The target is a molybdopterin dinucleotide-binding domain-containing protein from Archaeoglobales, or possibly one domain of it.

Target sequence: MKFGKFIKRVTIEVIVARNSHQGEAAENKFSDEFLQNSAVLYLHPDYAKEMGFKEGDVVELESDEKTIRVKVAYSDTAPEKGGLMPNSIFSNYFVEGNMKKFEAAISPSTGDVTKVEEILLSDTK

The site combines the target's N-terminal stretch, which includes M1, K2, F3, F6, I7 and R9, with strands and loops around E60 to T67 and S107 to T110. A 68-residue minibinder meets it with two helices.

Starting binder: SMAMELKTIVLTLADMYKAADRRLRRTSSRREAAEARETMRKLLIIGDIFTELLEEAERAEAARNGLN

Modelled complex:
Amino acid sequence: MKFGKFIKRVTIEVIVARNSHQGEAAENKFSDEFLQNSAVLYLHPDYAKEMGFKEGDVVELESDEKTIRVKVAYSDTAPEKGGLMPNSIFSNYFVEGNMKKFEAAISPSTGDVTKVEEILLSDTK
Amino acid sequence: SMAMELKTIVLTLADMYKAADRRLRRTSSRREAAEARETMRKLLIIGDIFTELLEEAERAEAARNGLN
Repeated sequence: MKFGKFIKRVTIEVIVARNSHQGEAAENKFSDEFLQNSAVLYLHPDYAKEMGFKEGDVVELESDEKTIRVKVAYSDTAPEKGGLMPNSIFSNYFVEGNMKKFEAAISPSTGDVTKVEEILLSDTK
Repeated sequence: SMAMELKTIVLTLADMYKAADRRLRRTSSRREAAEARETMRKLLIIGDIFTELLEEAERAEAARNGLN
């Protein structure tokens, strides 16, 4: 079935980068734009091409029944068979405490990148 | 382009399929489960049709631009 490649989920290990926004915090300046720019998944270019993802594509990440949408960016420092995310409200949506990695199912999406507000509202009741 | 429009359609169908799959996994209602399964079945049929159209459009674009 040719449609299968668009609905197939591939499980990858996502590494959460340490102190990826340390310079921004040290400036003591935060904006919605800086926070929103953390909705990104870094993939090694070879692995991204193998999975069929281009820079700028939106992908869905699902782990433990939670889903977000992030933008793909290429990085030569990303794992050869996984992904790298900045330490942010988006990565902390999936991991608890001091965990530095998690498994997520990745698949293509056409939706907008998840907004910071969506995460904040889902955490408050 | 026709190929880009078809890809948007196919990705939209895929998002709808994945949403129905999530509903199926989360529901305790037999009626909701049956509805989600039927939606997924229909989307597989329609999705395959549009994916074939997309691949044809991509082949036509490749032919016009030469082998790349």

All structures and binding outcomes here come from computation, and none has been measured. Each candidate is built from, and compared with, the working design, meaning the best one so far.

## Candidate 1: L13E and G47A

Q: Which binds more strongly, the L13E/G47A variant or the working design?

A: The working design, by a wide predicted margin. Binder L13 rests against target F3, and G47 just grazes the same ring. The variant cannot be placed reliably. A charge beside an aromatic ring is a plausible cause, though the added methyl at 47 could also crowd it.

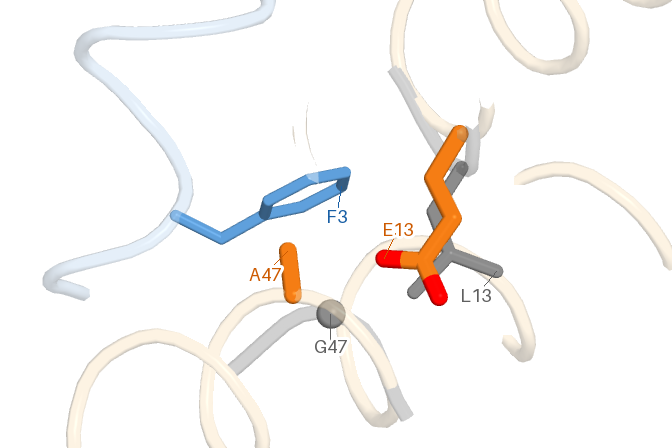
L13E and G47A near target F3, overlaid on the earlier pose, with old side chains in gray, new ones in orange and target residues in blue. The close-ups each come from a single predicted structure, whose polar contacts are dashed; the text counts only contacts that most of the models share.

## Candidate 2: A14E and L43K

Q: How does the A14E/L43K variant fare?

A: Far worse in the prediction, with no dependable binding arrangement. Binder A14 nestles against target F3 and F6, while L43 brushes F3. Both mutations bring charge to a greasy patch, where shedding water is probably costly.

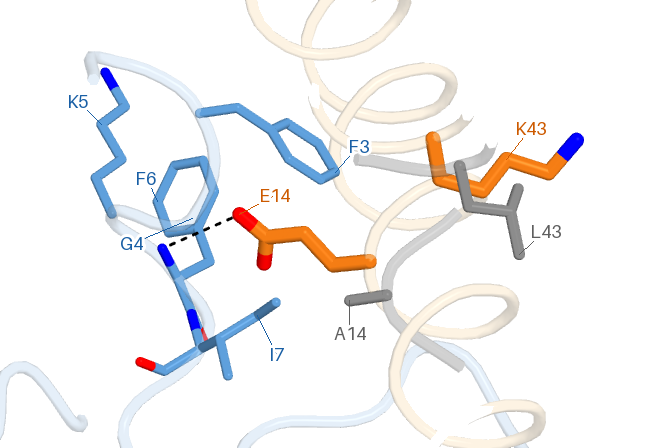
A14E and L43K beside target residues F3 through I7.

## Candidate 3: L11W and A14W

Q: Do L11W and A14W push affinity up or down?

A: Down, as modelled. Binder W11 gives up leucine's contact with target F6 and lies against F53 and P108 to T110. Binder W14 keeps F6 but trades F3 for I7, S107 and P108. The binder shifts, and its K7 gains a salt bridge to target D57 while its K18 leaves target R9. The big rings seem to displace the helix from a better fit.

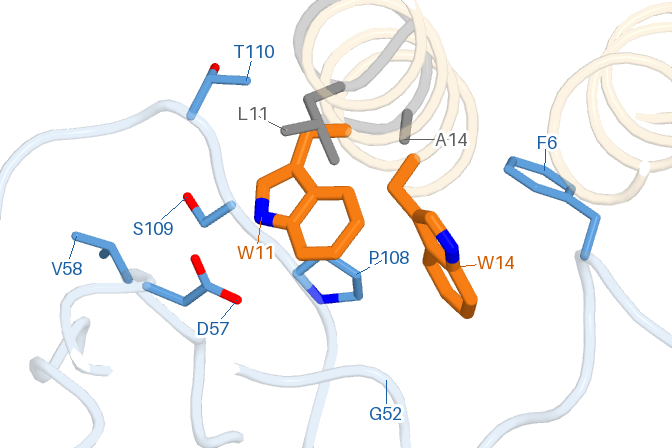
L11W and A14W, with target residues including F6, D57 and P108 to T110.

## Candidate 4: A14W and R25Y

Q: Is the A14W/R25Y variant an upgrade or a downgrade?

A: A large predicted downgrade, and its placement is uncertain. Tryptophan again replaces the small binder residue facing target F3 and F6. Binder R25 sits near the like-charged target R9 but forms a salt bridge with target E62, which tyrosine cannot do. Bulk and lost charge may both contribute.

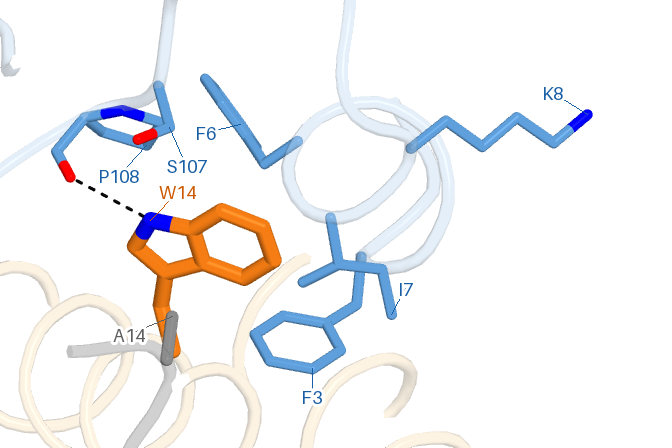
A14W, with target residues including F3, F6, I7 and P108.

## Candidate 5: D48E and T51A

Q: Are D48E and T51A harmful or helpful to the complex?

A: Helpful, the prediction says, and this becomes the working design. Binder E48 keeps aspartate's contact with target M1 and its hydrogen bonds to the backbone of K2 and F3, and now also leans on K2. Binder A51 stays against target K2 and F3 but releases F6. Binder E55 loses its salt bridge to target K5 and settles against K2. Longer reach at 48 and a smaller, helix-friendly residue at 51 may seat the target's N-terminus better.

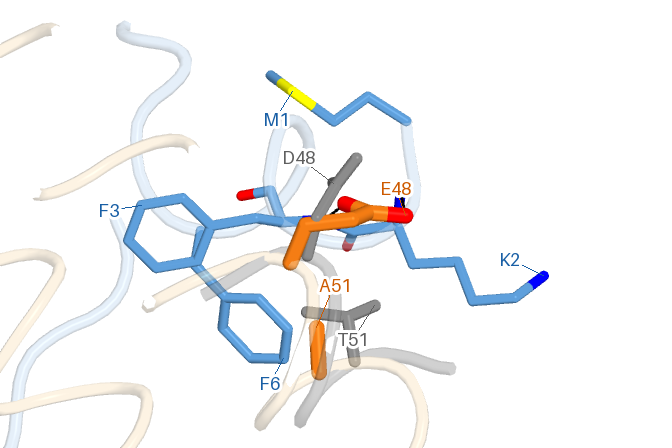
D48E and T51A beside target M1, K2, F3 and F6.

## Candidate 6: E5I and A57E

Q: Ranked against the working design, where does E5I/A57E land?

A: Below it in predicted binding. Neither binder position touches the target consistently, before or after mutation, so the contacts leave this result unexplained.

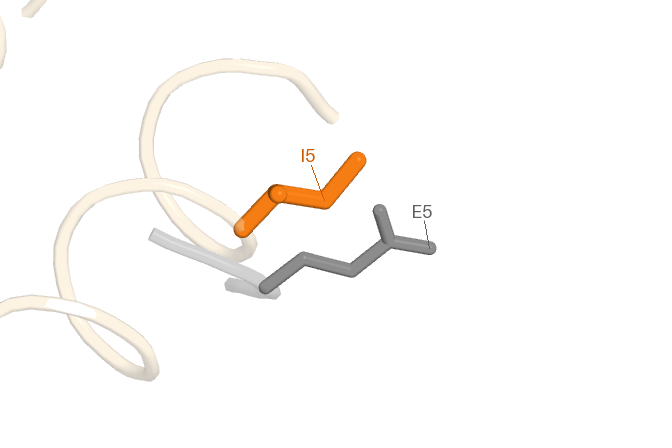
E5I, with no target residue close enough to draw.

## Candidate 7: V10F and R22T

Q: How does V10F/R22T fare?

A: Much worse, according to the model, which finds no trustworthy fit. Binder V10 sits against target F3 and F6, where phenylalanine may be too large. Binder R22 pairs with target E60 and lies along E62 and T67, and threonine has neither its charge nor its reach.

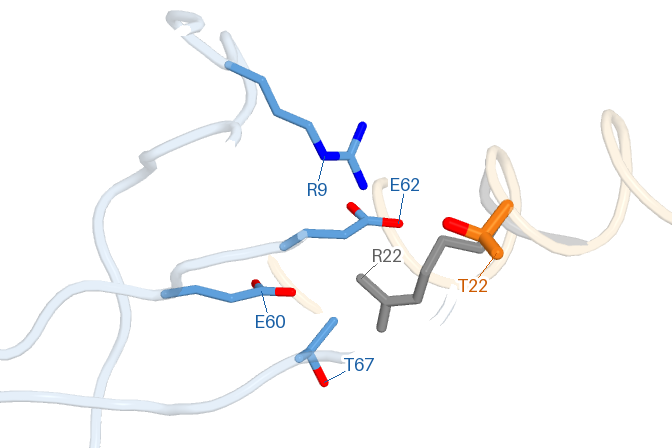
R22T overlaid on the earlier pose, with target R9, E60, E62 and T67.

## Candidate 8: K18N and E48L

Q: Which way do K18N and E48L move affinity?

A: Sharply down in the prediction, leaving the binder's position unresolved. Binder K18 forms a salt bridge with target E60 and hydrogen bonds with S107 and the P108 backbone. Asparagine is probably too short for that network and carries no charge. Leucine at binder 48, meanwhile, has no side-chain group to hydrogen bond with the backbone of target K2 and F3.

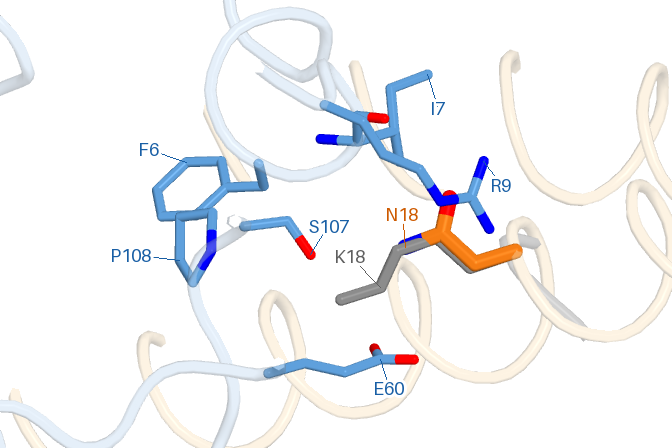
K18N overlaid on the earlier pose, with target residues including R9, E60, S107 and P108.

## Candidate 9: Y17K

Q: Is Y17K an upgrade or a downgrade for binding?

A: A steep computed downgrade, with no convincing placement. Binder Y17 lies against target I7, and this lone mutation shows how much the position matters. Lysine probably covers that hydrophobic side chain poorly, and it brings positive charge toward a lysine-rich stretch of the target.

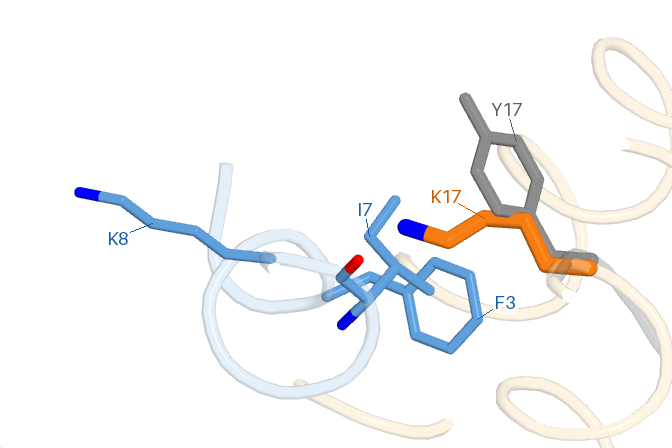
Y17K overlaid on the earlier pose, with target F3, I7 and K8.

## Candidate 10: K18R and L67N

Q: Do K18R and L67N help or harm the complex?

A: They are predicted to harm it. Binder R18 keeps the links to target E60 and the P108 backbone and adds a hydrogen bond to the F6 backbone, but loses R9 and the hydrogen bond to S107. Binder L11 and D15 also lose their hold on target S109. Binder position 67 has no lasting contact in either form, so arginine's broader tip is the likelier cause, though it is not tested alone.

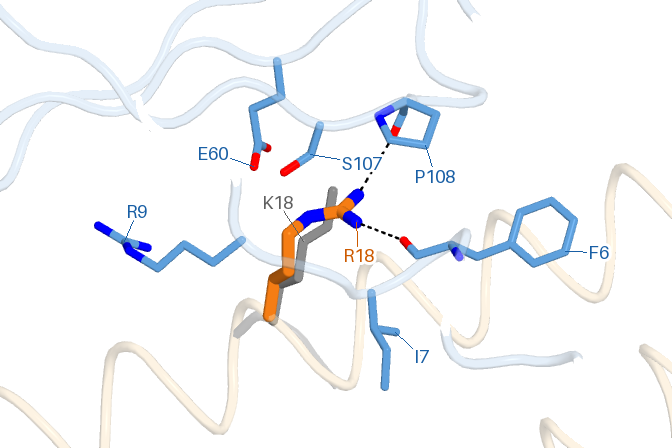
K18R, with target residues including F6, R9, E60, S107 and P108.

## Candidate 11: R22T and L43E

Q: Which is the stronger binder, R22T/L43E or the working design?

A: The working design is expected to be far stronger. Binder T22 hydrogen bonds to target R9 but loses arginine's salt bridge to E60 and its contacts with E62 and T67. Binder L11 slips off target P108 and S109. Binder E43, like the leucine before it, only skims target F3. The lost salt bridge could explain both R22T results, but each has a second mutation that may share the blame.

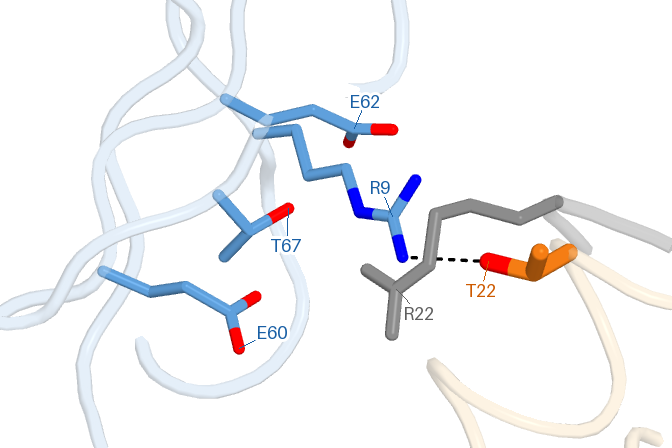
R22T near target R9, E60, E62 and T67.

## Candidate 12: G47F and E48W

Q: How does the binder fare with G47F and E48W?

A: Its predicted binding is far worse, and no reliable complex emerges. Binder G47 lies just within reach of target F3, perhaps leaving little room for a ring. Tryptophan at binder 48 adds more bulk and removes the carboxylate that suits the backbone of target K2 and F3.

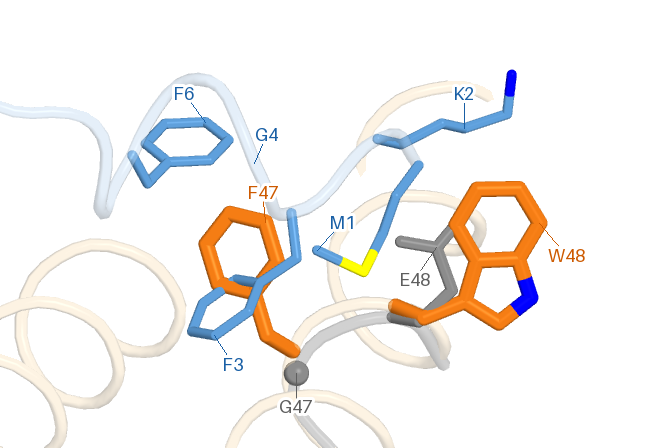
G47F and E48W overlaid on the earlier pose, with target residues including M1, K2, F3 and F6.

## Candidate 13: E52S

Q: Does E52S raise or lower affinity?

A: It raises predicted affinity and joins the working design. Binder residue 52 touches target K2 as either glutamate or serine, and the glutamate forms no salt bridge to lose. Elsewhere, binder D15 gains contact with target S109, and binder K18 with target E60. Serine may ease the crowding of negative charge among binder E48, E52 and E55, though the contacts do not establish that.

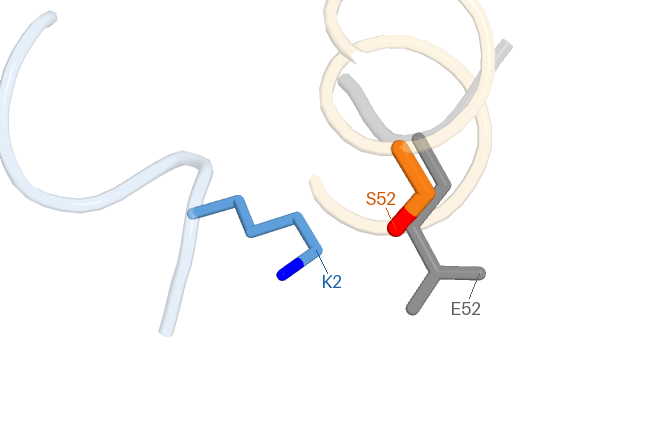
E52S beside target K2.

## Candidate 14: V10I and E55F

Q: Is V10I/E55F a step up or a step down?

A: A step down, as computed. Binder I10 touches target F3 and F6 just as valine does. Binder F55 still lies against target K2 but cannot keep the salt bridge, and binder S52 loses contact with that lysine. A weaker grip on target K2 is a reasonable reading, although isoleucine's extra bulk may matter too.

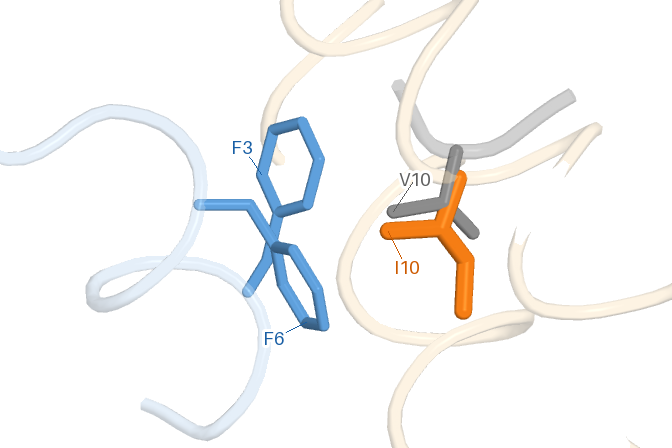
V10I against target F3 and F6.

## Candidate 15: L11A and L44I

Q: Are L11A and L44I helpful or harmful?

A: Harmful in the model. Binder L11 spans target F6, P108, S109 and T110, whereas alanine reaches only T110. Binder L44 fits against target M1 and F3, while isoleucine merely grazes them and I7. Binder D15 also loses its hydrogen bond to target S109. Both mutations appear to loosen the hydrophobic fit.

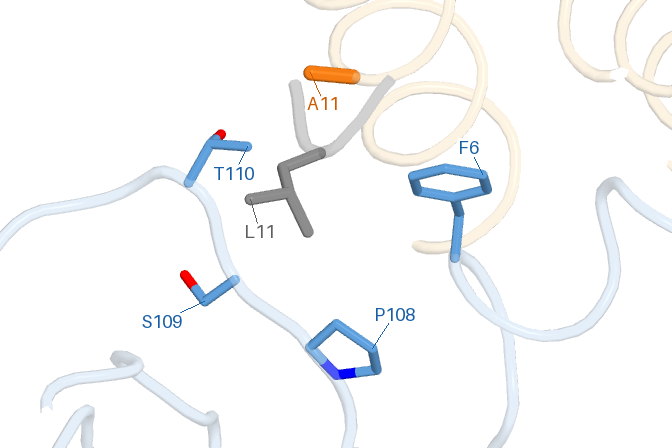
L11A, with target F6, P108, S109 and T110.

## Candidate 16: T8D and D21E

Q: Which binds more strongly, T8D/D21E or the working design?

A: The variant is predicted to be stronger, and both mutations are kept. Binder T8 hardly reaches target T110, but D8 hydrogen bonds to it. Binder E21 preserves the salt bridge to target R9, and binder D15 no longer sits close to the like-charged target E60. The new bond, the reduced repulsion and glutamate's longer reach could each contribute.

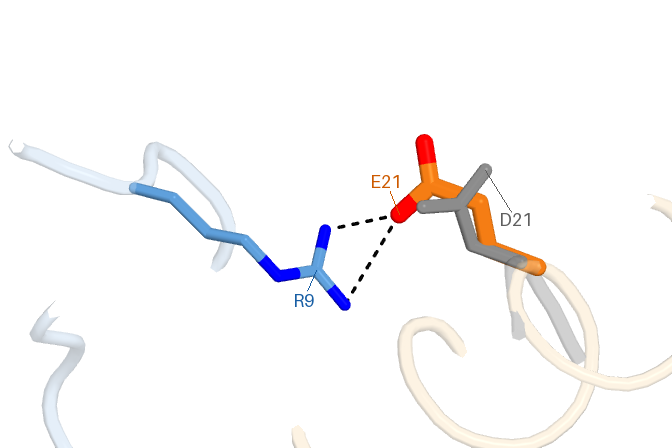
D21E beside target R9.

## What this target wants

The best design carries T8D, D21E, D48E, T51A and E52S. Its predicted binding is far better than the starting binder's, and its interface is modelled with confidence.

Final binder: SMAMELKDIVLTLADMYKAAERRLRRTSSRREAAEARETMRKLLIIGEIFASLLEEAERAEAARNGLN

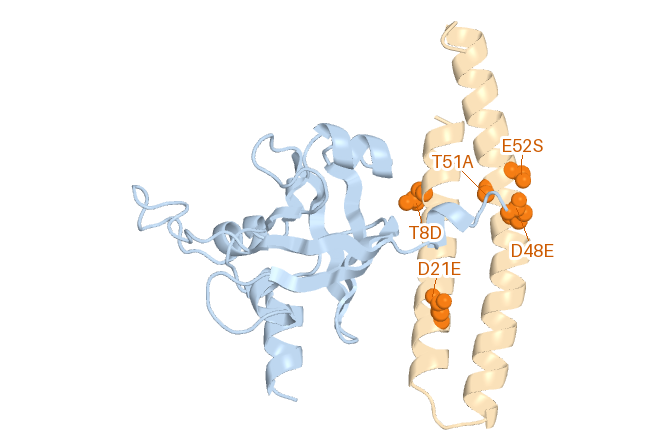
The final complex, with the target in pale blue, the binder in pale orange and side chains that differ from the start as orange spheres.

The predictions favor a snug hydrophobic surface around target F3, F6 and I7, supplied by binder V10, L11, L13, A14, Y17 and L44, with small residues at binder 47 and 51. Variants that add charge or large rings around this patch, or trim its leucines, all rank lower.

Around that core, they favor polar side chains matched to their partners. Binder K18 links target E60, S107 and P108, while binder R22, R25 and R26 meet the acidic target E60, E62 and E65. Binder E21 pairs with target R9, and binder D8 and D15 hydrogen bond to target T110 and S109. At the target's N-terminus, binder E48 holds the backbone and E55 pairs with target K2, with a small serine preferred at binder 52.

Only Y17K and E52S are tested alone, so the other preferences are inferred from paired mutations and modelled contacts. Within that limit, the predictions favor keeping the aromatic ring at binder 17, preserving the salt bridges, and making modest changes in length and charge at the edge of the interface.